The target, a DUF4286 family protein from *Halogeometricum borinquense*, had this sequence: MKPFDRYVYELTYNVDPEARDEYDAWLAETTAEWLALEQVRGIRSEHTVECAEHDVRLRFEFGSLSNWGAFVTADGTRRRLDQLRRMTDRLEVALWKPAAIPVGAVTVGAESSASE

The starting binder, a nanobody numbered sequentially along its chain, had this sequence: QVQLQESGGGLVQPGGSLRLSCAASGLVYRIVAMGWFRQAPGKEREFVAMILWRSDDTDYADSVKGRFTISRDNGKNTVYLQMDSLKPEDTAVYYCAAVYRPPGGGGSYPLKASWGQGTQVTVSS

Structure prediction before any mutation:
């Protein structure tokens, strides 16, 4: 596994208030199906608490570009994201990977215990 | 949309080489990735190679690593698949795909794929 072969496909959006129940059902069903795929390593859904313009961030983790490519071009993915689009607005996407130059890690645990 | 035109397929002996081309037109400034998939008779379409447009990151299916190379021209919206050391198992219809950000009032749609019509590659012993 290469150090830079971690891709995150990120969707951000607002869920239409009228579609909340439908969206919750969609989220549960669709993420279960997606996590069964070999190409998807993980899925994370986060709700905004403060300061962002979007309500939800849905992130997919892939171990390689080929896994992302297979995922994003699949008809099943297209169909499920078409469903999402109809229940939301301001849906935006981004594909992320780790920076080539690592930002220096300042871990809280390391600082607290780094008396050695 | 993005429209794709493949070329370069044909009949070749095992061990031979072919170069596929795919030219994109239409909403080309919205392309984020282009790649190649293939479908052998009776099988599902499978990933072959992909290149990201901004970063030039590439990746390949394990079955073609070391034999196939994806590249793009320095001018514009054309990708190539150089296929060396071809085997009978590489016989398939090869499809170009472009992943792009659709236009829209809010930019709200996630990435969409366009597909070419396919070009036949036959590796015959």
């Amino acid at each position: 596994m290469k150090p830079f072969d971690r891709y995150v496909y990120e969707l951000t959006y607002n869920v239409d208030p009228e579609a909340r129940d439908e969206y919750d059902a969609w989220l549960a069903e669709t993420t279960a199906e997606w996590l069964a795929l070999e190409q998807v390593r993980g899925i994370r859904s986060e709700h905004t608490v403060e300061c962002a313009e979007h309500d939800v961030r849905l992130r997919f983790e892939f171990g390689s570009l080929s896994n992302w490519g297979a995922f994003v071009t699949a008809d099943g993915t297209r169909r499920r994201l078409d469903q999402l689009r109809r229940m939301t607005d301001r849906l935006e996407v981004a594909l992320w990977k780790p920076a080539a130059i690592p930002v220096g890690a300042v871990t809280v645990g390391a600082e607290s215990s780094a008396s050695e | 949309q993005v429209q794709l035109q493949e070329s370069g397929g044909g009949l070749v002996q095992p061990g031979g080489s072919l170069r596929l081309s795919c030219a994109a037109s239409g909403l080309v400034y919205r392309i984020v990735a282009m790649g190649w998939f293939r479908q052998a008779p009776g099988k599902e379409r499978e990933f072959v190679a992909m290149i990201l447009w901004r970063s030039d990151d590439t990746d390949y299916a394990d079955s073609v690593k070391g034999r196939f190379t994806i590249s793009r021209d320095n001018g514009k919206n054309t990708v190539y698949l150089q296929m060396d050391s071809l085997k009978p198992e590489d016989t398939a219809v090869y499809y170009c795909a472009a992943v792009y950000r659709p236009p829209g009032g809010g930019g709200s749609y996630p990435l969409k794929a366009s597909w070419g019509q396919g070009t036949q590659v036959t590796v015959s012993s």

The nanobody sat across a mixed surface of the target. One part was helical and included L65, S66, W68, G69, A70, V72 and T73, with R78, L81, D82 and R85 further along. Beside it ran strand residues Y7, Y9, L11 and E92 to L95, with K97 and R90 in nearby loops. The surface therefore offered greasy patches, exposed backbone and several positive charges.

In the binder, A33 of CDR1 and M50 of CDR2 lay against the target's W68. L52 of CDR2 reached L65, W68 and L95. Two CDR2 acids made polar contacts: D57 with Y7 and K97, and D59 with S66. CDR3 covered the rest, from V72 to the arginines, while framework residues F37, F47 and W115 rested on the helical side.

All the structures and outcomes described here were computed by a model; none was measured in the laboratory.

### Variant 1: Y109E

Y109, in CDR3, lay against two target arginines, R78 and R85. The mutation replaced its large aromatic ring with a shorter, negatively charged side chain.

Predicted affinity was higher, and E109 was carried into the template. The new side chain made only slight contact with R85, L91 and V93, while the binder's F37 gained contact with A70. A negative charge near a positively charged patch probably suited the site better than a neutral ring, although the contacts were too light to prove it.

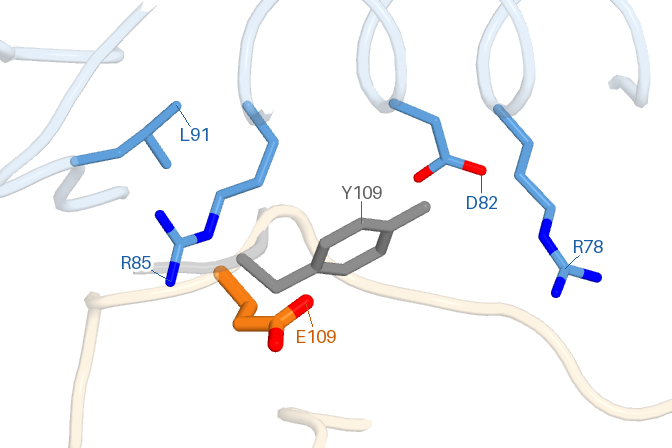
Y109E near target residues R78, D82, R85 and L91, with the old side chain in gray, the new one in orange and the target's residues in blue. Only one of the repeated predictions is pictured each time, with dashes for its possible hydrogen bonds; the discussion ignores those that don't recur across predictions.

### Variant 2: L52I and D59N

Two CDR2 positions changed together. L52 filled a greasy spot formed by the target's L65, W68 and L95. D59 hydrogen-bonded to the side chain of S66 and to the backbone of L65 and S66. Isoleucine kept the first side chain nonpolar; asparagine kept the second polar but removed its charge.

The pair was predicted to destabilize the complex strongly, so the template stayed as it was. The model did not place this variant reliably on the target, which left no new contacts to interpret. Nor could the loss be assigned to either mutation.

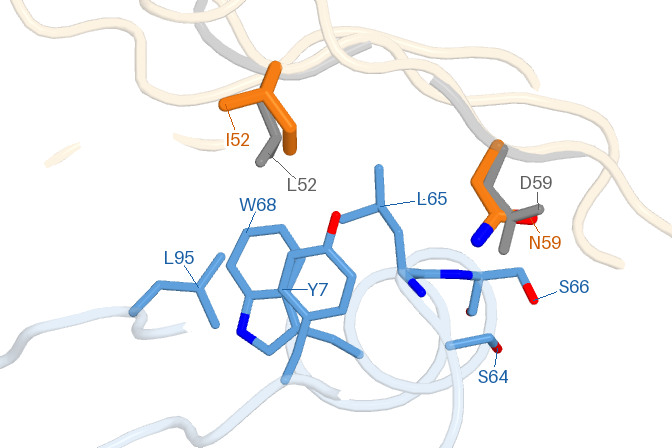
L52I and D59N laid onto the earlier design's pose, with target residues Y7, S64, L65, S66, W68 and L95.

### Variant 3: L52V

Here L52 changed alone. The template's leucine touched L65, W68 and L95 of the target, and valine offered a similar nonpolar surface with one carbon fewer.

The predicted affinity was lower, and leucine was retained. V52 still met L65 but no longer reached W68 or L95. The likely reason is size: the smaller side chain left part of the greasy spot uncovered.

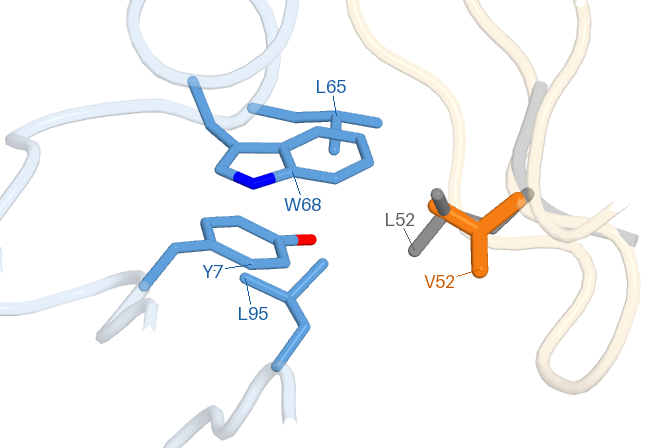
L52V beside target residues Y7, L65, W68 and L95.

### Variant 4: D59P

This mutation tested D59 by itself, exchanging an acid that hydrogen-bonded to S66 and to the backbone of L65 and S66 for a rigid, nonpolar proline.

A large drop in affinity was predicted, and the template kept D59. Once again the model found no dependable placement, so the new contacts were unknown. A plausible reason is that proline's side chain cannot form the hydrogen bonds that aspartate supplied.

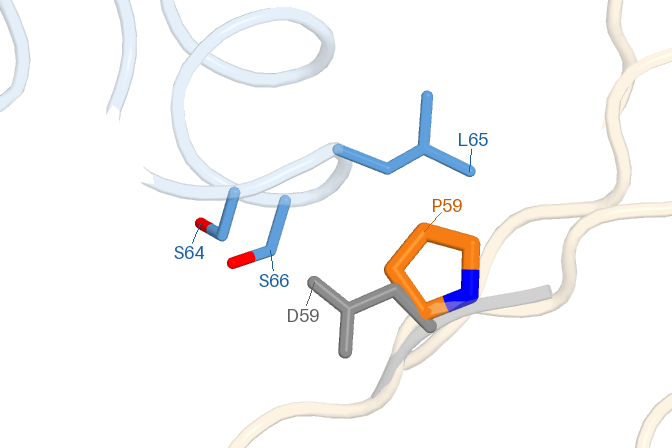
D59P laid onto the earlier design's pose, near target residues S64, L65 and S66.

### Variant 5: G107Y and A113Y

Both mutations put a tyrosine into CDR3 in place of a very small residue. G107 had only a glancing contact with the target's L91, and A113 rested against T73.

The variant was predicted to bind far more weakly, and neither tyrosine was kept. This happened even though Y113 made more contacts of its own, touching T73, A74 and R78 and hydrogen-bonding to D75. Y107 merely grazed R90. Elsewhere, F37 lost A70, while L111 lost V72 and its backbone hydrogen bond to Y9. The added bulk may have disturbed these neighbors, though the pair does not show which tyrosine was responsible.

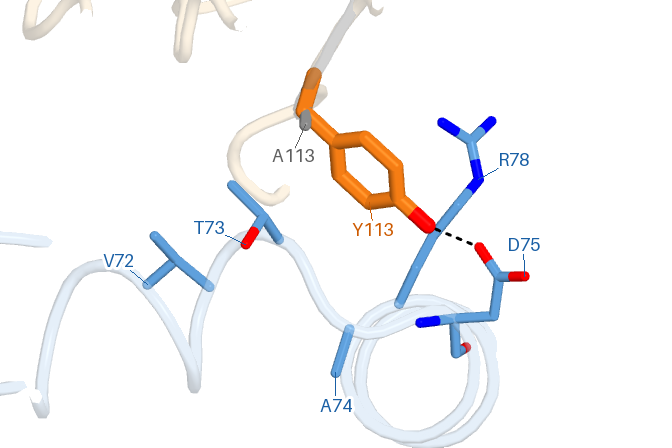
A113Y with target residues V72, T73, A74, D75 and R78.

### Variant 6: L111Y

L111, in CDR3, touched Y9, V72 and V93 of the target, and its backbone hydrogen-bonded to Y9. Tyrosine brought a larger, aromatic side chain to this position.

The change was predicted to stabilize the complex, and Y111 joined the template. It kept all of the leucine's contacts, including the backbone hydrogen bond, and added W68. M50 also gained L65, whereas L52 lost W68 and L95, and P110 lost R85. An aromatic ring probably covered this nonpolar pocket more fully, enough to outweigh the contacts lost nearby.

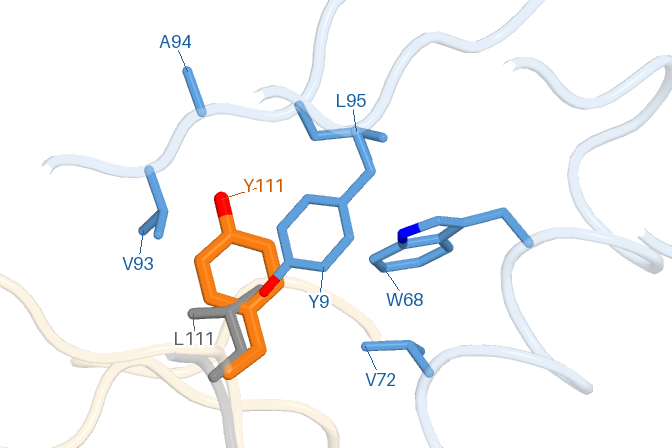
L111Y among target residues Y9, W68, V72, V93, A94 and L95.

### Variant 7: T58F and P110L

T58, in CDR2, only brushed L65. P110, in CDR3, lay against L81 and L91. The mutations made the first residue large and aromatic and the second flexible but still nonpolar.

Together they lowered the predicted affinity, and the template was unchanged. The direct contacts of both positions stayed much the same. R101 gained a hydrogen bond to the backbone of V93, but M50 lost L65 and Y111 lost its backbone hydrogen bond to Y9. Those losses may have mattered more than the gain; the pair could not say which mutation caused them.

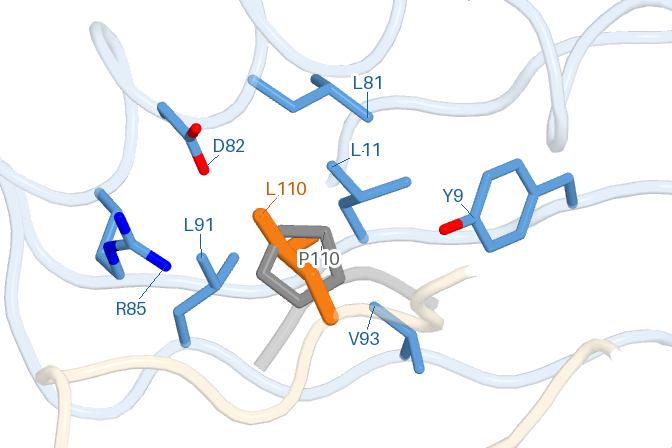
P110L near target residues Y9, L11, L81, D82, R85, L91 and V93.

### Variant 8: D57T

D57, in CDR2, formed a salt bridge with the target's K97 and a hydrogen bond with Y7. Threonine was similar in size and still polar, but uncharged.

The complex was predicted to be greatly destabilized, and D57 stayed in the template. T57 kept only faint contact with Y7, L65 and K97. Loss of the negative charge opposite a lysine is the most likely explanation.

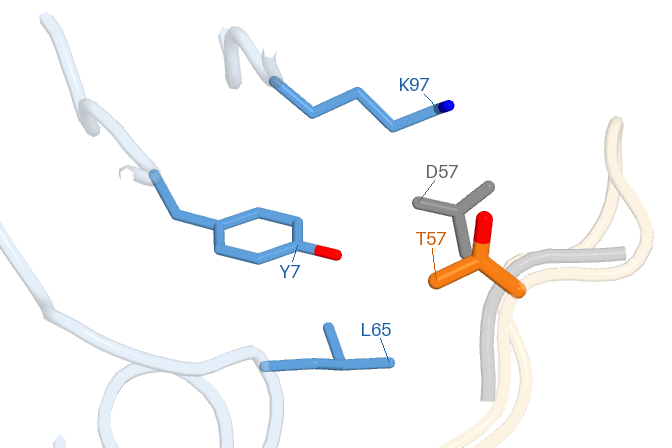
D57T with target residues Y7, L65 and K97.

### Variant 9: P102W and P110L

Two CDR3 prolines were replaced. P102 had no steady contact with the target, while P110 touched L81 and L91. P110L had appeared before, but beside T58F; here its partner was P102W.

Predicted affinity rose, and both mutations entered the template. W102 settled against R85, and L110 touched R85 as well as L81 and L91. R101 hydrogen-bonded to the backbone of V93, and S108 to that of L91, although Y111 again lost its backbone bond to Y9. The additional nonpolar surface may have helped, but the credit belongs to the pair, since neither mutation was tested alone.

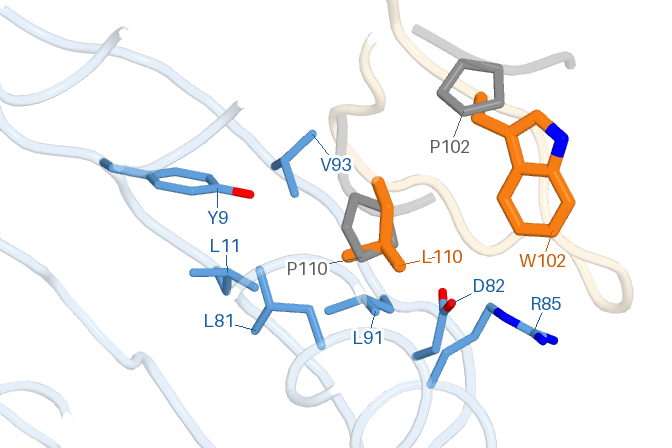
P102W and P110L near target residues Y9, L11, L81, D82, R85, L91 and V93.

### Variant 10: V32I

V32, in CDR1, had slight contact with W68. Isoleucine was one carbon larger and equally nonpolar.

Predicted affinity was essentially unchanged, so the template kept valine. I32 did make firmer contact with W68, but that small extra touch apparently added little.

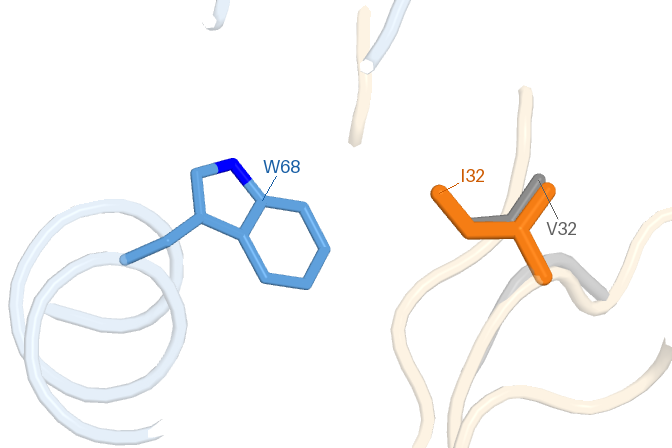
V32I beside target residue W68.

### Variant 11: V28I and K112L

V28, in CDR1, had no steady contact with the target. K112, in CDR3, formed a salt bridge with D82, in a neighborhood that also held the positively charged R78. Leucine removed the lysine's charge.

The model saw no real difference from the template, which was left alone. I28 still made no steady contact. L112 gave up the salt bridge and lay against R78 instead, while W102 lost R85. Removing a positive charge near R78 may have offset the lost bond to D82.

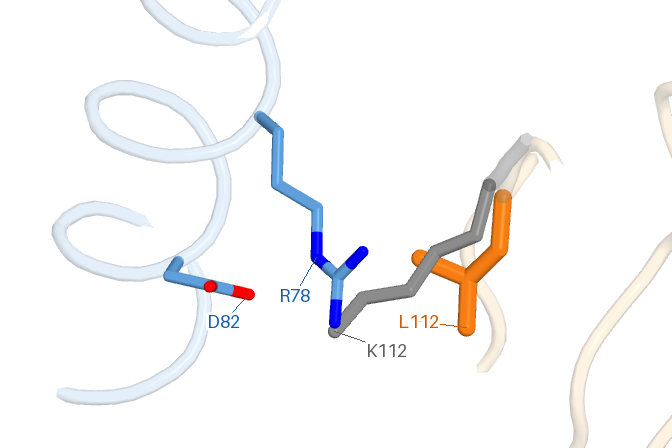
K112L between target residues R78 and D82.

### Variant 12: L52I

This variant isolated one half of an earlier pair. In the current template, L52 touched L65. Isoleucine has the same number of carbons but branches closer to the backbone.

The mutation was predicted to weaken binding, and leucine remained. I52 touched both L65 and W68, and D59 gained a hydrogen bond to the backbone of L65. Against this, M50 lost L65 and Y111 lost L95. Side-chain shape, not just nonpolar character, seemed to matter here.

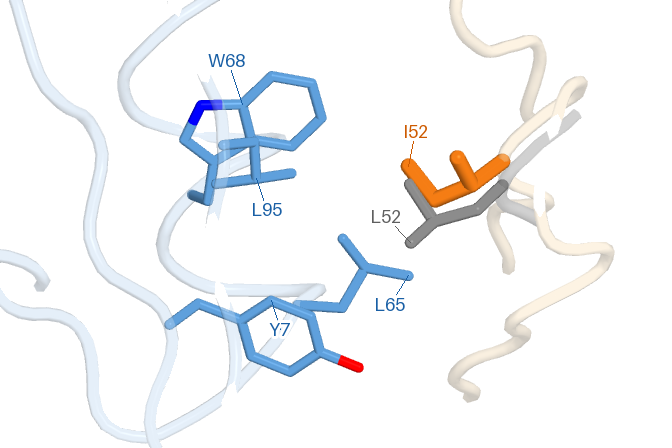
L52I beside target residues Y7, L65, W68 and L95.

### Variant 13: A33P, S108I, E109P and A113G

Four positions changed at once. A33 touched W68, and A113 touched T73. S108 hydrogen-bonded to the backbone of R90 and L91, and E109 paired with L91 backbone to backbone.

The predicted loss of affinity was large, and none of the four was adopted. The model could not settle on a placement, so new contacts could not be described. Isoleucine cannot supply serine's side-chain hydrogen bonds, which may have contributed, but the four effects could not be separated.

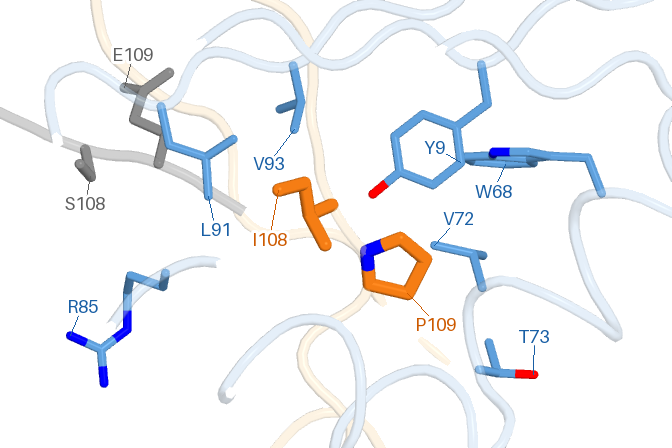
S108I and E109P laid onto the earlier design's pose, with target residues Y9, W68, V72, T73, R85, L91 and V93.

### Variant 14: L52F

L52, still touching L65, was replaced by phenylalanine, a bulkier and aromatic nonpolar residue.

This was predicted to destabilize the complex severely, and the template kept leucine. F52 itself reached L65, W68 and L95, more than leucine did. Around it, however, A33 lost W68, M50 lost L65 and D57 lost its hydrogen bond to Y7. The ring was probably too large to fit without disturbing its neighbors.

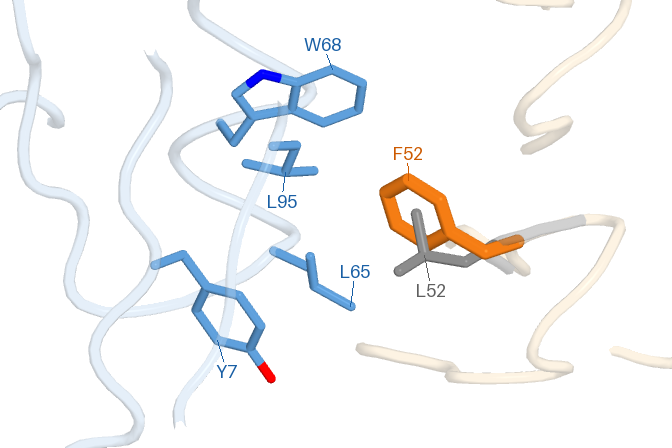
L52F with target residues Y7, L65, W68 and L95.

### Variant 15: V32I, T58F, G107E and K112L

V32 and T58 had slight contacts with W68 and L65, respectively. G107 grazed R90 and L91, and K112 held its salt bridge with D82. The four mutations enlarged two side chains, introduced an acid at 107 and removed a positive charge at 112.

The combination was predicted to bind more tightly, and it became the template. I32 lay against W68 and L112 against R78, while F58 and E107 made only light contact with L65 and L91. M50 lost L65. A more negative CDR3 may have suited the basic surface, but the contacts did not fully explain the gain, and it could not be assigned to one mutation.

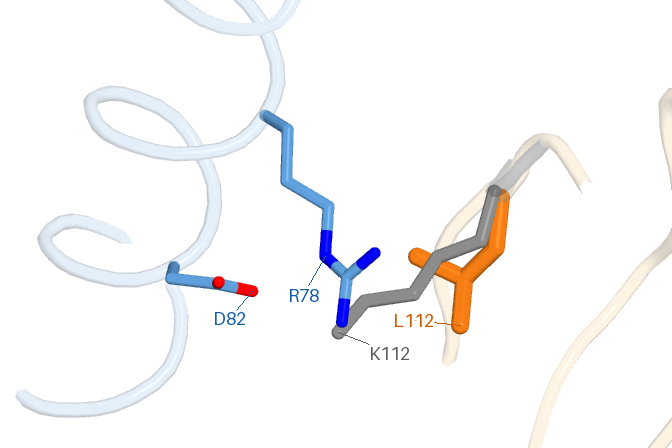
K112L near target residues R78 and D82.

### The best design

The best design was this last template, with predicted affinity far higher than that of the starting nanobody: QVQLQESGGGLVQPGGSLRLSCAASGLVYRIIAMGWFRQAPGKEREFVAMILWRSDDFDYADSVKGRFTISRDNGKNTVYLQMDSLKPEDTAVYYCAAVYRWPGGGESELYLASWGQGTQVTVSS

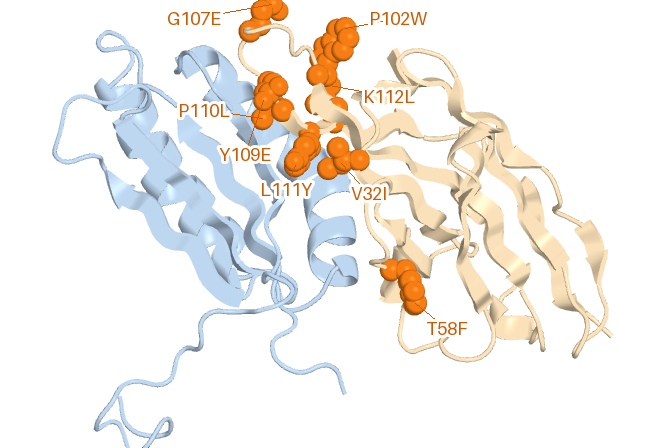
The whole final complex, with the target in pale blue, the binder in pale orange and the side chains that differ from the start shown as orange spheres.

### What this target wants from a binder

The predictions favored a CDR2 with two acids and a leucine. D57 answered K97 and Y7, and threonine there was costly. D59 held S66 and the nearby backbone; proline was costly, while asparagine was tried only alongside L52I. At 52, leucine outperformed valine, isoleucine and phenylalanine, so a nonpolar side chain was not enough: its size and shape mattered too.

In CDR3, the predictions favored an aromatic residue at 111, where tyrosine met Y9, W68, V72 and V93, and glutamate over tyrosine at 109, near the arginines. Leucine at 110 did well with W102 but not with F58 in an earlier template, so its value appeared to depend on context. Positions 32 and 112 tolerated change: V32I alone was neutral, as was K112L paired with V28I. The merits of F58 and E107 remain unresolved.

The predictions counseled against losing the acids at 57 and 59 or forcing bulk into position 52. They also gave reason for caution about tyrosines at 107 and 113, and about replacing S108 and E109, though those changes were tested only in combinations. Above all, a new side chain's own contacts were a poor guide when its neighbors lost theirs.